# Nanobody variants against a Shewanella chalcone isomerase domain protein

A tryptophan stands out at this site on a chalcone isomerase domain-containing protein from Shewanella. It sits on a strand among tyrosine and leucine neighbours, near a loop and helix rich in acidic residues.

Target sequence: MGKVLLLLLLSLSAQAADLDRLHKIGSAEMQYLFWTLYRAELYSAQPDYEASADKALKINYYRDIESDLLIEATVEQWRHLGYSDQQITSWQRHIQGLWPDVREGDSLTLWVNSQGDSYFYFGDKPLGQIQDRTFGEAFLAIWLSERTSEPELRQGLLGLRQ

Starting nanobody: EVQLVESGGGVVQPGRSLRLSCAASGFTISRGYMHWVRQAPGKGLEWIGNIWKGGNTNYNPSLKSLVTISRDDSTNTLYLQMNSLRAEDTAIYYCARSRINIPGLLALRGFGASWGKGTLVTVSS

Predicted complex (target, then binder):
């Protein structure tokens, strides 16, 4: 009873992301020179992207990348978008030590629910909830802001490619 | 905090062998991507090869038959074994760490890569 029940309760708190419940809005590949680093896919509970609905960004890696480099790139993109140092430092604390190193074929998924709660998954494995409701929009802004450093990636993710 | 210190360079006669060492600190070399790169006098950088997780190695095809990259995880040390040395092998030899596995020098041109100061190998008769 006790050990089995405790394990079941922990298992219930670690549910996998269910992207099948969402619409795939678009996808795009991140290039560096002639190398593809990853493919990103944007999902939403609505057929058109809607910031207030459940949404997810799944990143499928084509390269092995150290987790520290993923964090540093995230921080640099937040600086590019003009967020304050205080905001960036606070958000960085949430992801420090959270992501494993990624290898070719691995995926990292952010799910942001309609209440603004953010969850990360490594493949199907839940990594945990981010305890800051401002994180999800800020992280998605790296790809989805009009000020993104990668406007072609944004267009593909939002289904605007022509 | 990451430091890479090469050693084992010097003057060597053609046809001889030489082993270079790179002592690493501030990170565990078995978890990363370690490279050897050389620069002959007046020339650009030439990627020699790398070693990474699981002991897997990749080599510059033009050098593959002449070099072997290995590491000792217990001492956090990277090695380059060079055989049948020629005058054209005269160069400063660098070890470097990359944090992404794109091929060759591209992984070392940014992405927070770390470089040693190099060790000079002079091959002369």
């Amino acid at each position: 009873m006790g050990k089995v029940l405790l394990l079941l309760l922990l298992s219930l708190s670690a549910q996998a992301a269910d992207l099948d419940r969402l619409h795939k809005i678009g996808s795009a590949e991140m290039q560096y020179l002639f190398w593809t680093l990853y493919r990103a896919e944007l999902y939403s509970a609505q057929p058109d992207y809607e910031a207030s609905a459940d949404k997810a960004l799944k990143i499928n890696y084509y390269r092995d990348i150290e987790s520290d480099l993923l964090i540093e790139a995230t921080v640099e993109q937040w600086r590019h978008l003009g967020y304050s140092d205080q905001q960036i430092t606070s958000w960085q604390r949430h992801i420090q030590g959270l992501w494993p190193d990624v290898r070719e074929g691995d995926s990292l998924t952010l799910w942001v629910n309609s209440q603004g709660d953010s969850y990360f998954y490594f493949g199907d494995k839940p990594l945990g909830q981010i305890q800051d409701r401002t994180f999800g929009e800020a992280f998605l802004a790296i790809w989805l802001s009009e000020r993104t450093s990668e406007p072609e990636l944004r267009q593909g993710l939002l289904g605007l490619r022509q | 905090e990451v430091q890479l210190v090469e050693s084992g360079g010097g003057v060597v006669q053609p046809g001889r062998s030489l082993r270079l060492s790179c002592a690493a600190s501030g990170f565990t070399i078995s978890r990363g991507y370690m490279h050897w790169v050389r620069q002959a006098p007046g020339k650009g950088l030439e990627w020699i090869g790398n070693i990474w997780k699981g002991g897997n190695t990749n080599y510059n095809p033009s050098l593959k038959s002449l070099v072997t990259i290995s590491r000792d995880d217990s001492t956090n040390t990277l090695y380059l074994q060079m055989n049948s040395l020629r005058a054209e092998d005269t160069a400063i030899y660098y070890c470097a760490r990359s944090r992404i596995n794109i091929p060759g020098l591209l992984a070392l041109r940014g992405f927070g890569a770390s470089w040693g100061k190099g060790t000079l190998v002079t091959v002369s008769s």

All structures and binding effects here are computed, and none has been measured. Numbering is sequential along each chain, with no antibody numbering scheme. Each mutant makes one replacement in the running best, initially the starting nanobody, and is compared with it.

1. What does N101V do in CDR3, the binder's third antigen-binding loop? Result: The predicted effect is strongly negative. The asparagine rests against target R63 and D64, hydrogen bonding to the D64 backbone through its own backbone and side chain. Valine yields no reliable pose, perhaps because its side chain cannot hydrogen bond.

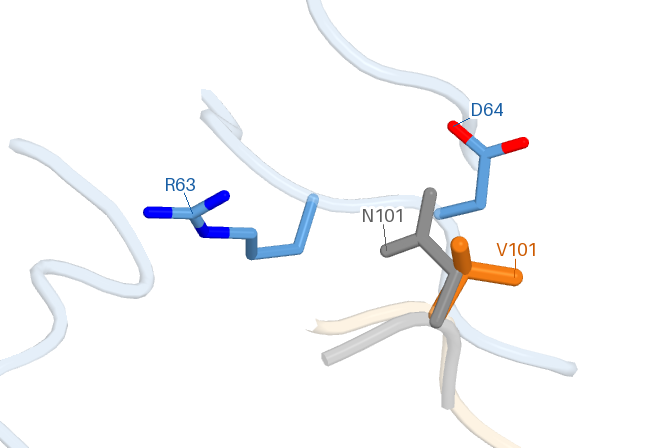
N101V beside target R63 and D64, with the old side chain gray, the new one orange and target residues blue. Throughout, dashed lines are the polar contacts of just the one model drawn; the text follows the consensus of the predictions, so the two can differ.

2. How does R99Y fare, also in CDR3? Result: It has a large negative predicted effect. The arginine touches target E66 and L69, shares a backbone hydrogen bond with E66, and forms salt bridges with E66 and E72. The tyrosine mutant cannot be placed confidently, suggesting that positive charge matters here.

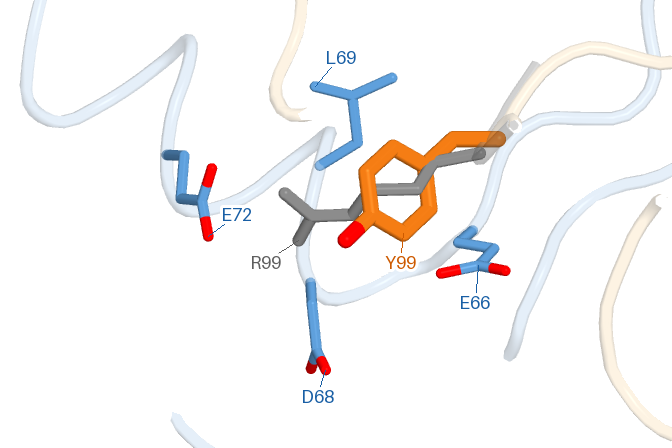
R99Y laid onto the earlier pose, with target E66, D68, L69 and E72.

3. What about R99I? Result: The predicted effect is strongly negative. No dependable complex emerges. Isoleucine could in principle suit target L69, but it cannot replace arginine's salt bridges.

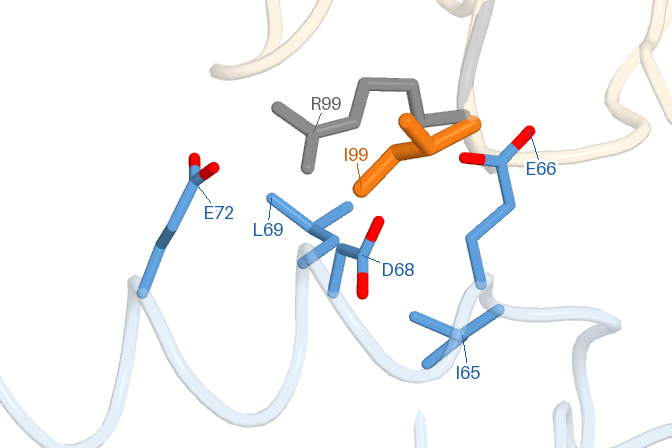
R99I laid onto the earlier pose, near target E66, L69 and E72.

4. What follows from F111Y in CDR3? Result: The prediction is negative by a wide margin. Phenylalanine lies against target Y32 and L69, while tyrosine leaves the pose uncertain. Its added hydroxyl may be hard to accommodate in this nonpolar patch.

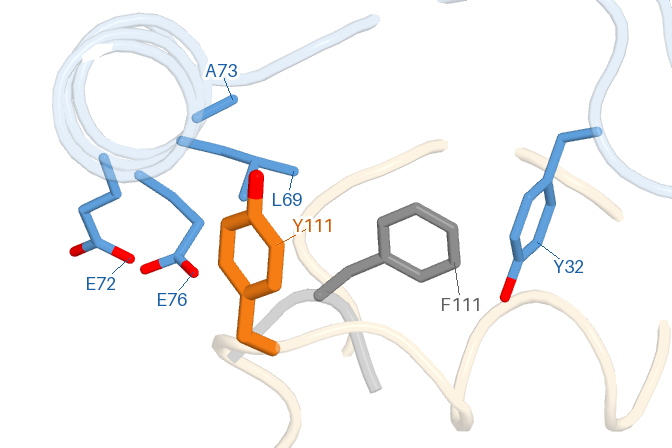
F111Y with target Y32, L69, E72, A73 and E76.

5. How does K53R in CDR2 compare? Result: The predicted effect is positive, and this mutant becomes the running best. Like lysine, arginine touches the similarly charged target R103, but it adds a salt bridge to target D64, the likely benefit. Elsewhere, binder R31 gains contact with target E66, while binder R99 loses its salt bridge to that residue.

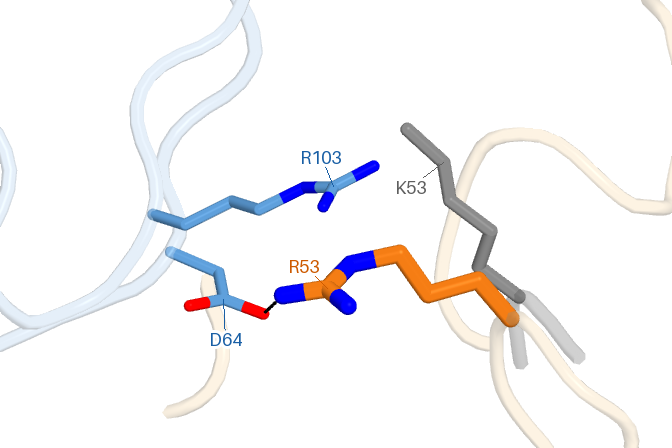
K53R with target D64 and R103.

6. What happens with P103K in CDR3? Result: The predicted effect is large and negative. Proline sits against target W35, whereas the lysine mutant has no convincing placement. Proline's rigid ring may help shape the loop.

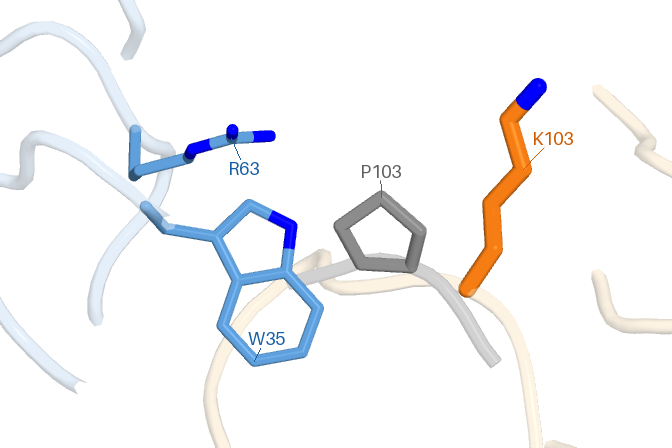
P103K with target W35 and R63.

7. What does N101Y do? Result: A strongly negative effect is predicted. Asparagine's hydrogen bonding to target D64 gives way to an uncertain pose. The aromatic ring may be too bulky so near the target backbone.

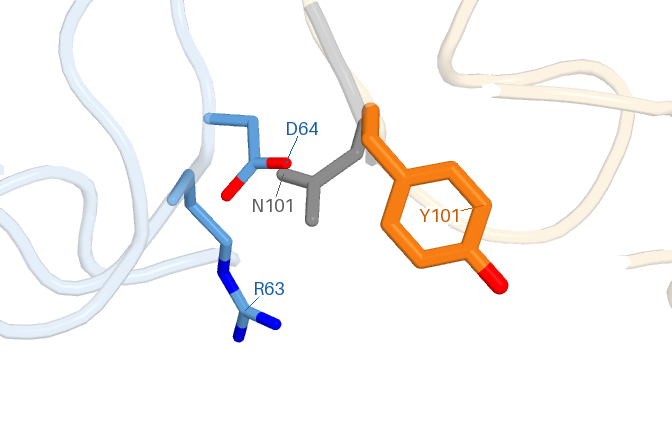
N101Y with target R63 and D64.

8. And N101R? Result: Its predicted effect is strongly negative too. No trustworthy pose remains. Arginine may be too long to copy asparagine's bond to target D64, and it would bring positive charge near target R63.

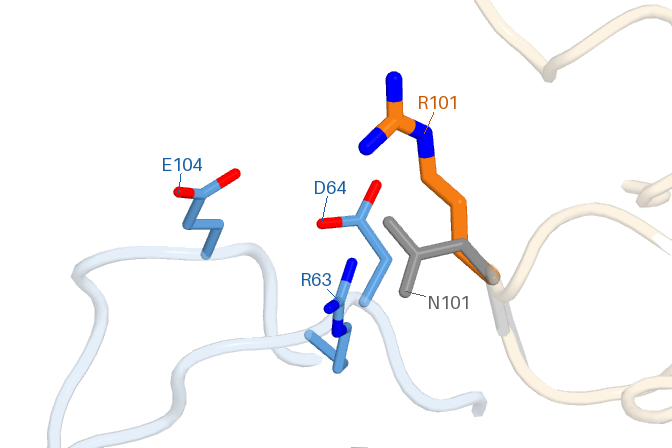
N101R with target R63, D64 and E104.

9. How does F111W fare? Result: The predicted effect is negative. Tryptophan keeps phenylalanine's contacts with target Y32 and L69. However, binder R31 loses contact with target E66, binder Y33 its hydrogen bond to target D64, and binder N101 its contact with target R63. The larger ring may shift the binder.

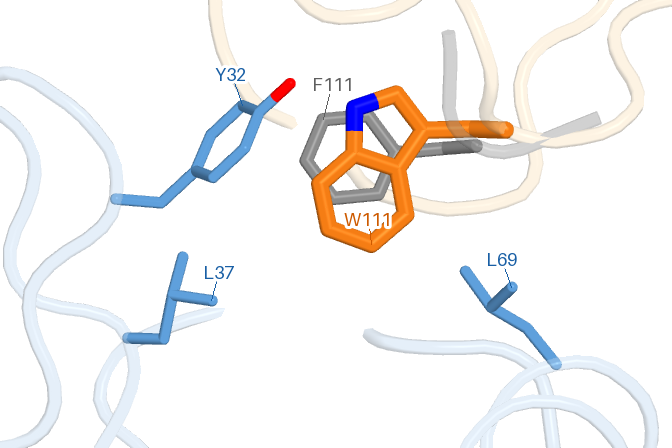
F111W with target Y32, L37 and L69.

10. What comes of L106D in CDR3? Result: A positive predicted effect makes this the running best, with K53R retained. Leucine leans on target L33 and W35. Aspartate keeps the L33 contact and hydrogen bonds to W35, presumably through the ring NH, which may explain the gain. Binder I100 also picks up contact with target L37.

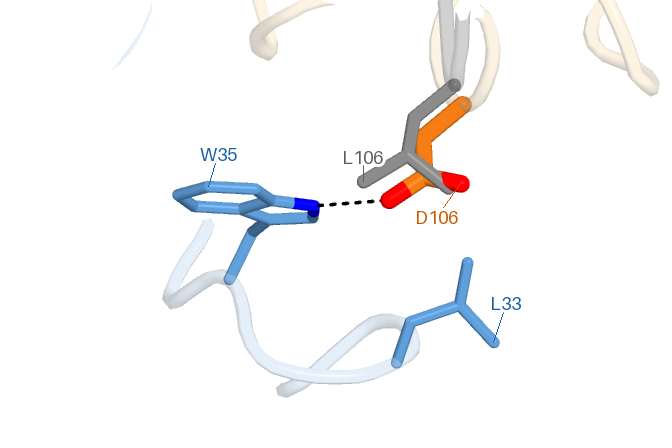
L106D with target L33 and W35.

11. What does R99Y do in this new background? Result: The prediction is negative. Tyrosine keeps the backbone bond to target E66 and the contacts with E66 and L69, but lacks arginine's salt bridges, now to target D68 and E72. Binder Y33 also loses its hydrogen bond to target D64. Charge again appears to matter.

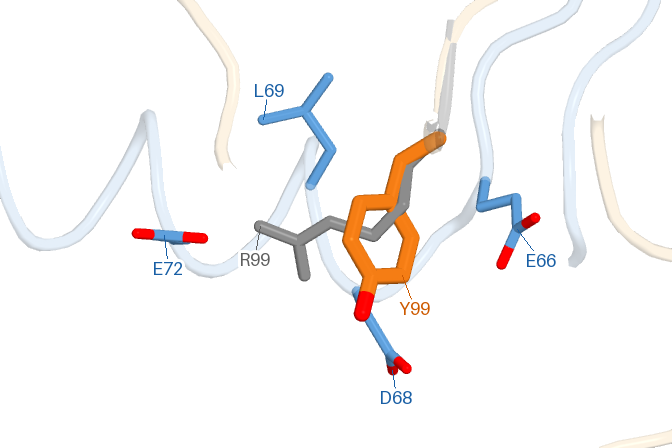
R99Y with target E66, D68, L69 and E72.

12. How does P103W compare? Result: The predicted effect is negative. Tryptophan touches target W35 just as proline does, so the contacts do not explain the difference.

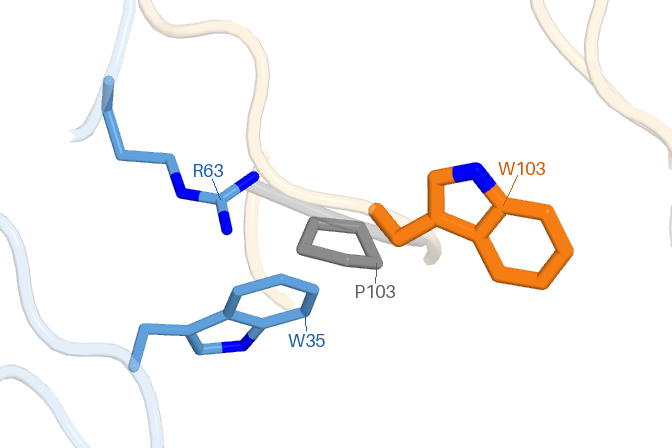
P103W with target W35 and R63.

13. What happens with I100D in CDR3? Result: A large negative effect is predicted. Isoleucine nestles against target L37 and I65, while the aspartate mutant cannot be positioned reliably. Burying a charge against these hydrophobic residues is probably costly.

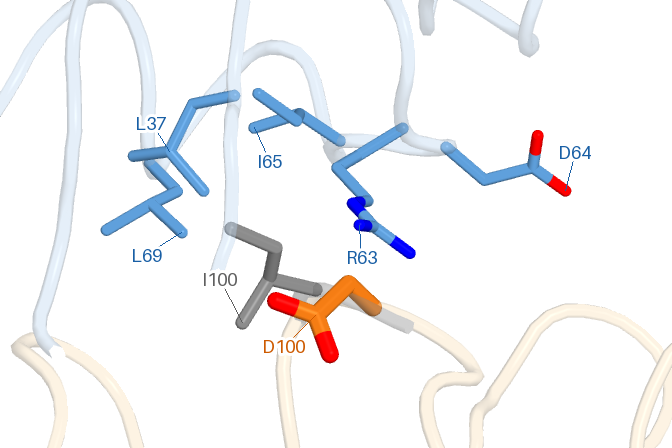
I100D laid onto the earlier pose, near target L37, I65 and L69.

14. What about I100F? Result: The predicted effect is negative. Phenylalanine still meets target L37 and I65, but other contacts rearrange, possibly to accommodate its bulk. Binder Y33 loses its hold on target D64. Binder R97 trades its salt bridge with target E66 for one with E72 and touches L69, while binder R31 reaches target D68.

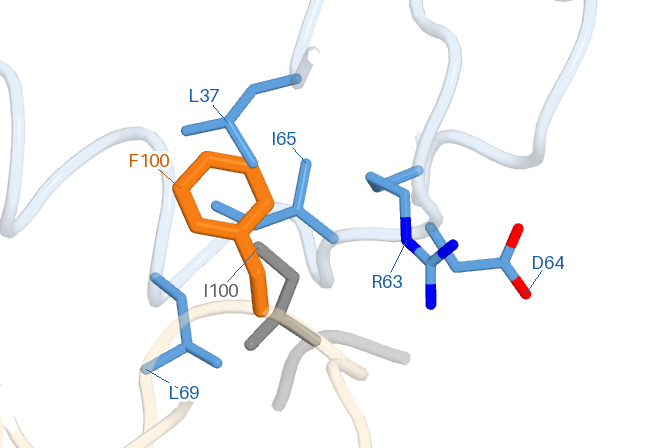
I100F near target L37, I65 and L69.

15. What does N101W do? Result: The prediction is strongly negative. Tryptophan keeps the backbone-to-backbone bond with target D64 but loses asparagine's side-chain hydrogen bond and its packing against target R63 and D64. Binder F111 also exchanges contact with target Y32 for E72. The ring seems too large for this spot.

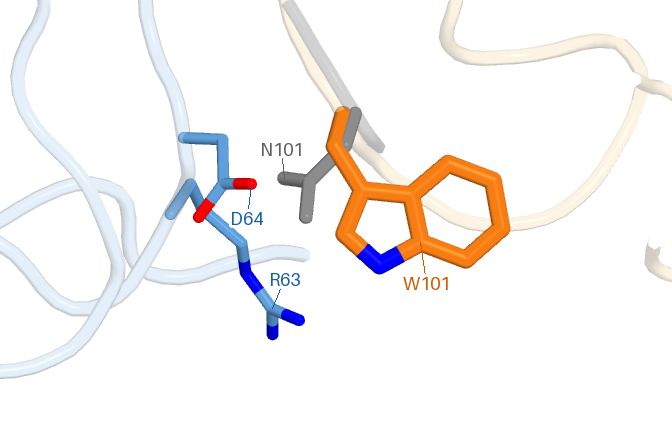
N101W with target R63 and D64.

16. What follows from the charge reversal R53E? Result: The predicted effect is about neutral, and the running best keeps arginine. Glutamate gives up the salt bridge to target D64 and forms one with target R103, previously a like-charged neighbour. These changes plausibly cancel.

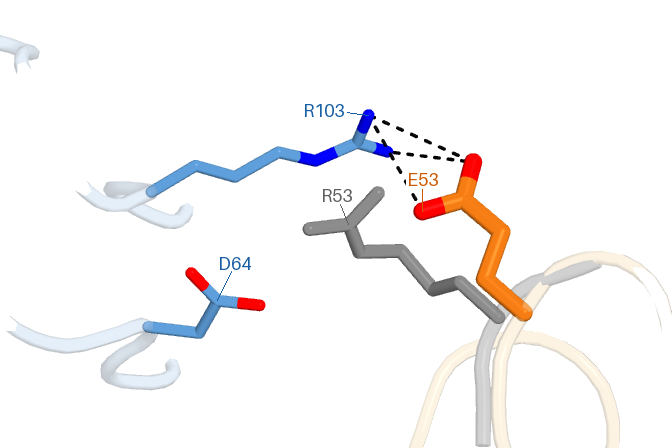
R53E with target D64 and R103.

17. How does N101S fare? Result: The predicted effect is positive, and the replacement is kept. Serine preserves asparagine's hydrogen bonding and packing with target D64, though it no longer touches target R63. A smaller polar side chain may make the same bonds with less crowding.

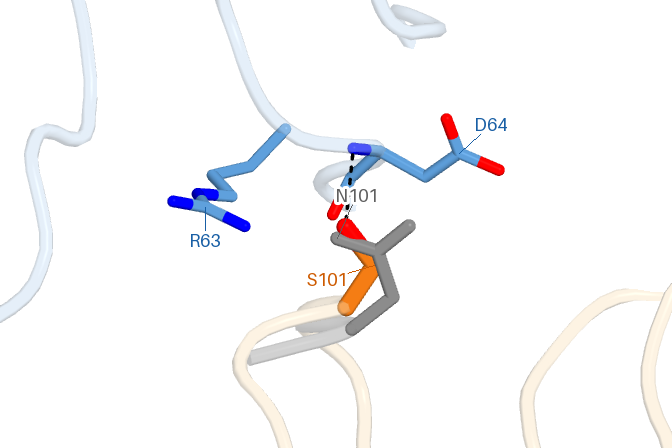
N101S with target R63 and D64.

The best design overall carries K53R, N101S and L106D, and their combined predicted effect relative to the start is strongly positive.

Final sequence: EVQLVESGGGVVQPGRSLRLSCAASGFTISRGYMHWVRQAPGKGLEWIGNIWRGGNTNYNPSLKSLVTISRDDSTNTLYLQMNSLRAEDTAIYYCARSRISIPGLDALRGFGASWGKGTLVTVSS

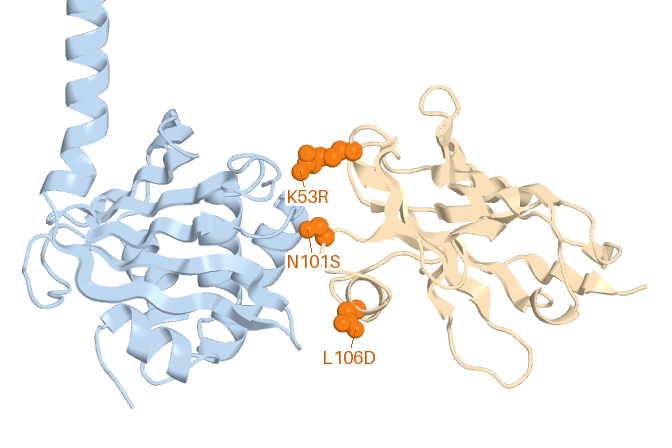
The final complex, with the target pale blue, the binder pale orange and side chains that differ from the start as orange spheres.

So what does this target want? In the confidently modelled final complex, CDR3 carries most of the interface, with the backbones of binder R99 and S101 bonding to target E66 and D64. At binder position 101, the predictions favor a small hydrogen-bonding side chain, serine ahead of asparagine, and strongly disfavor valine, tyrosine, arginine and tryptophan.

Facing the target's acidic stretch, they favor arginine at binder position 99 over tyrosine or isoleucine. Binder R31, Y33 and R97 add polar contacts there, though no mutant tests them directly. Binder position 53 appears to want a salt bridge, through either arginine to target D64 or glutamate to target R103.

On the hydrophobic side, the predictions favor binder I100 against target L37 and I65, and binder F111 against target Y32 and L69, with added polarity or bulk best avoided at both. Around target W35, which the untested binder I102 also touches, they favor proline over lysine or tryptophan at binder position 103, and a hydrogen-bond acceptor, aspartate, at binder position 106.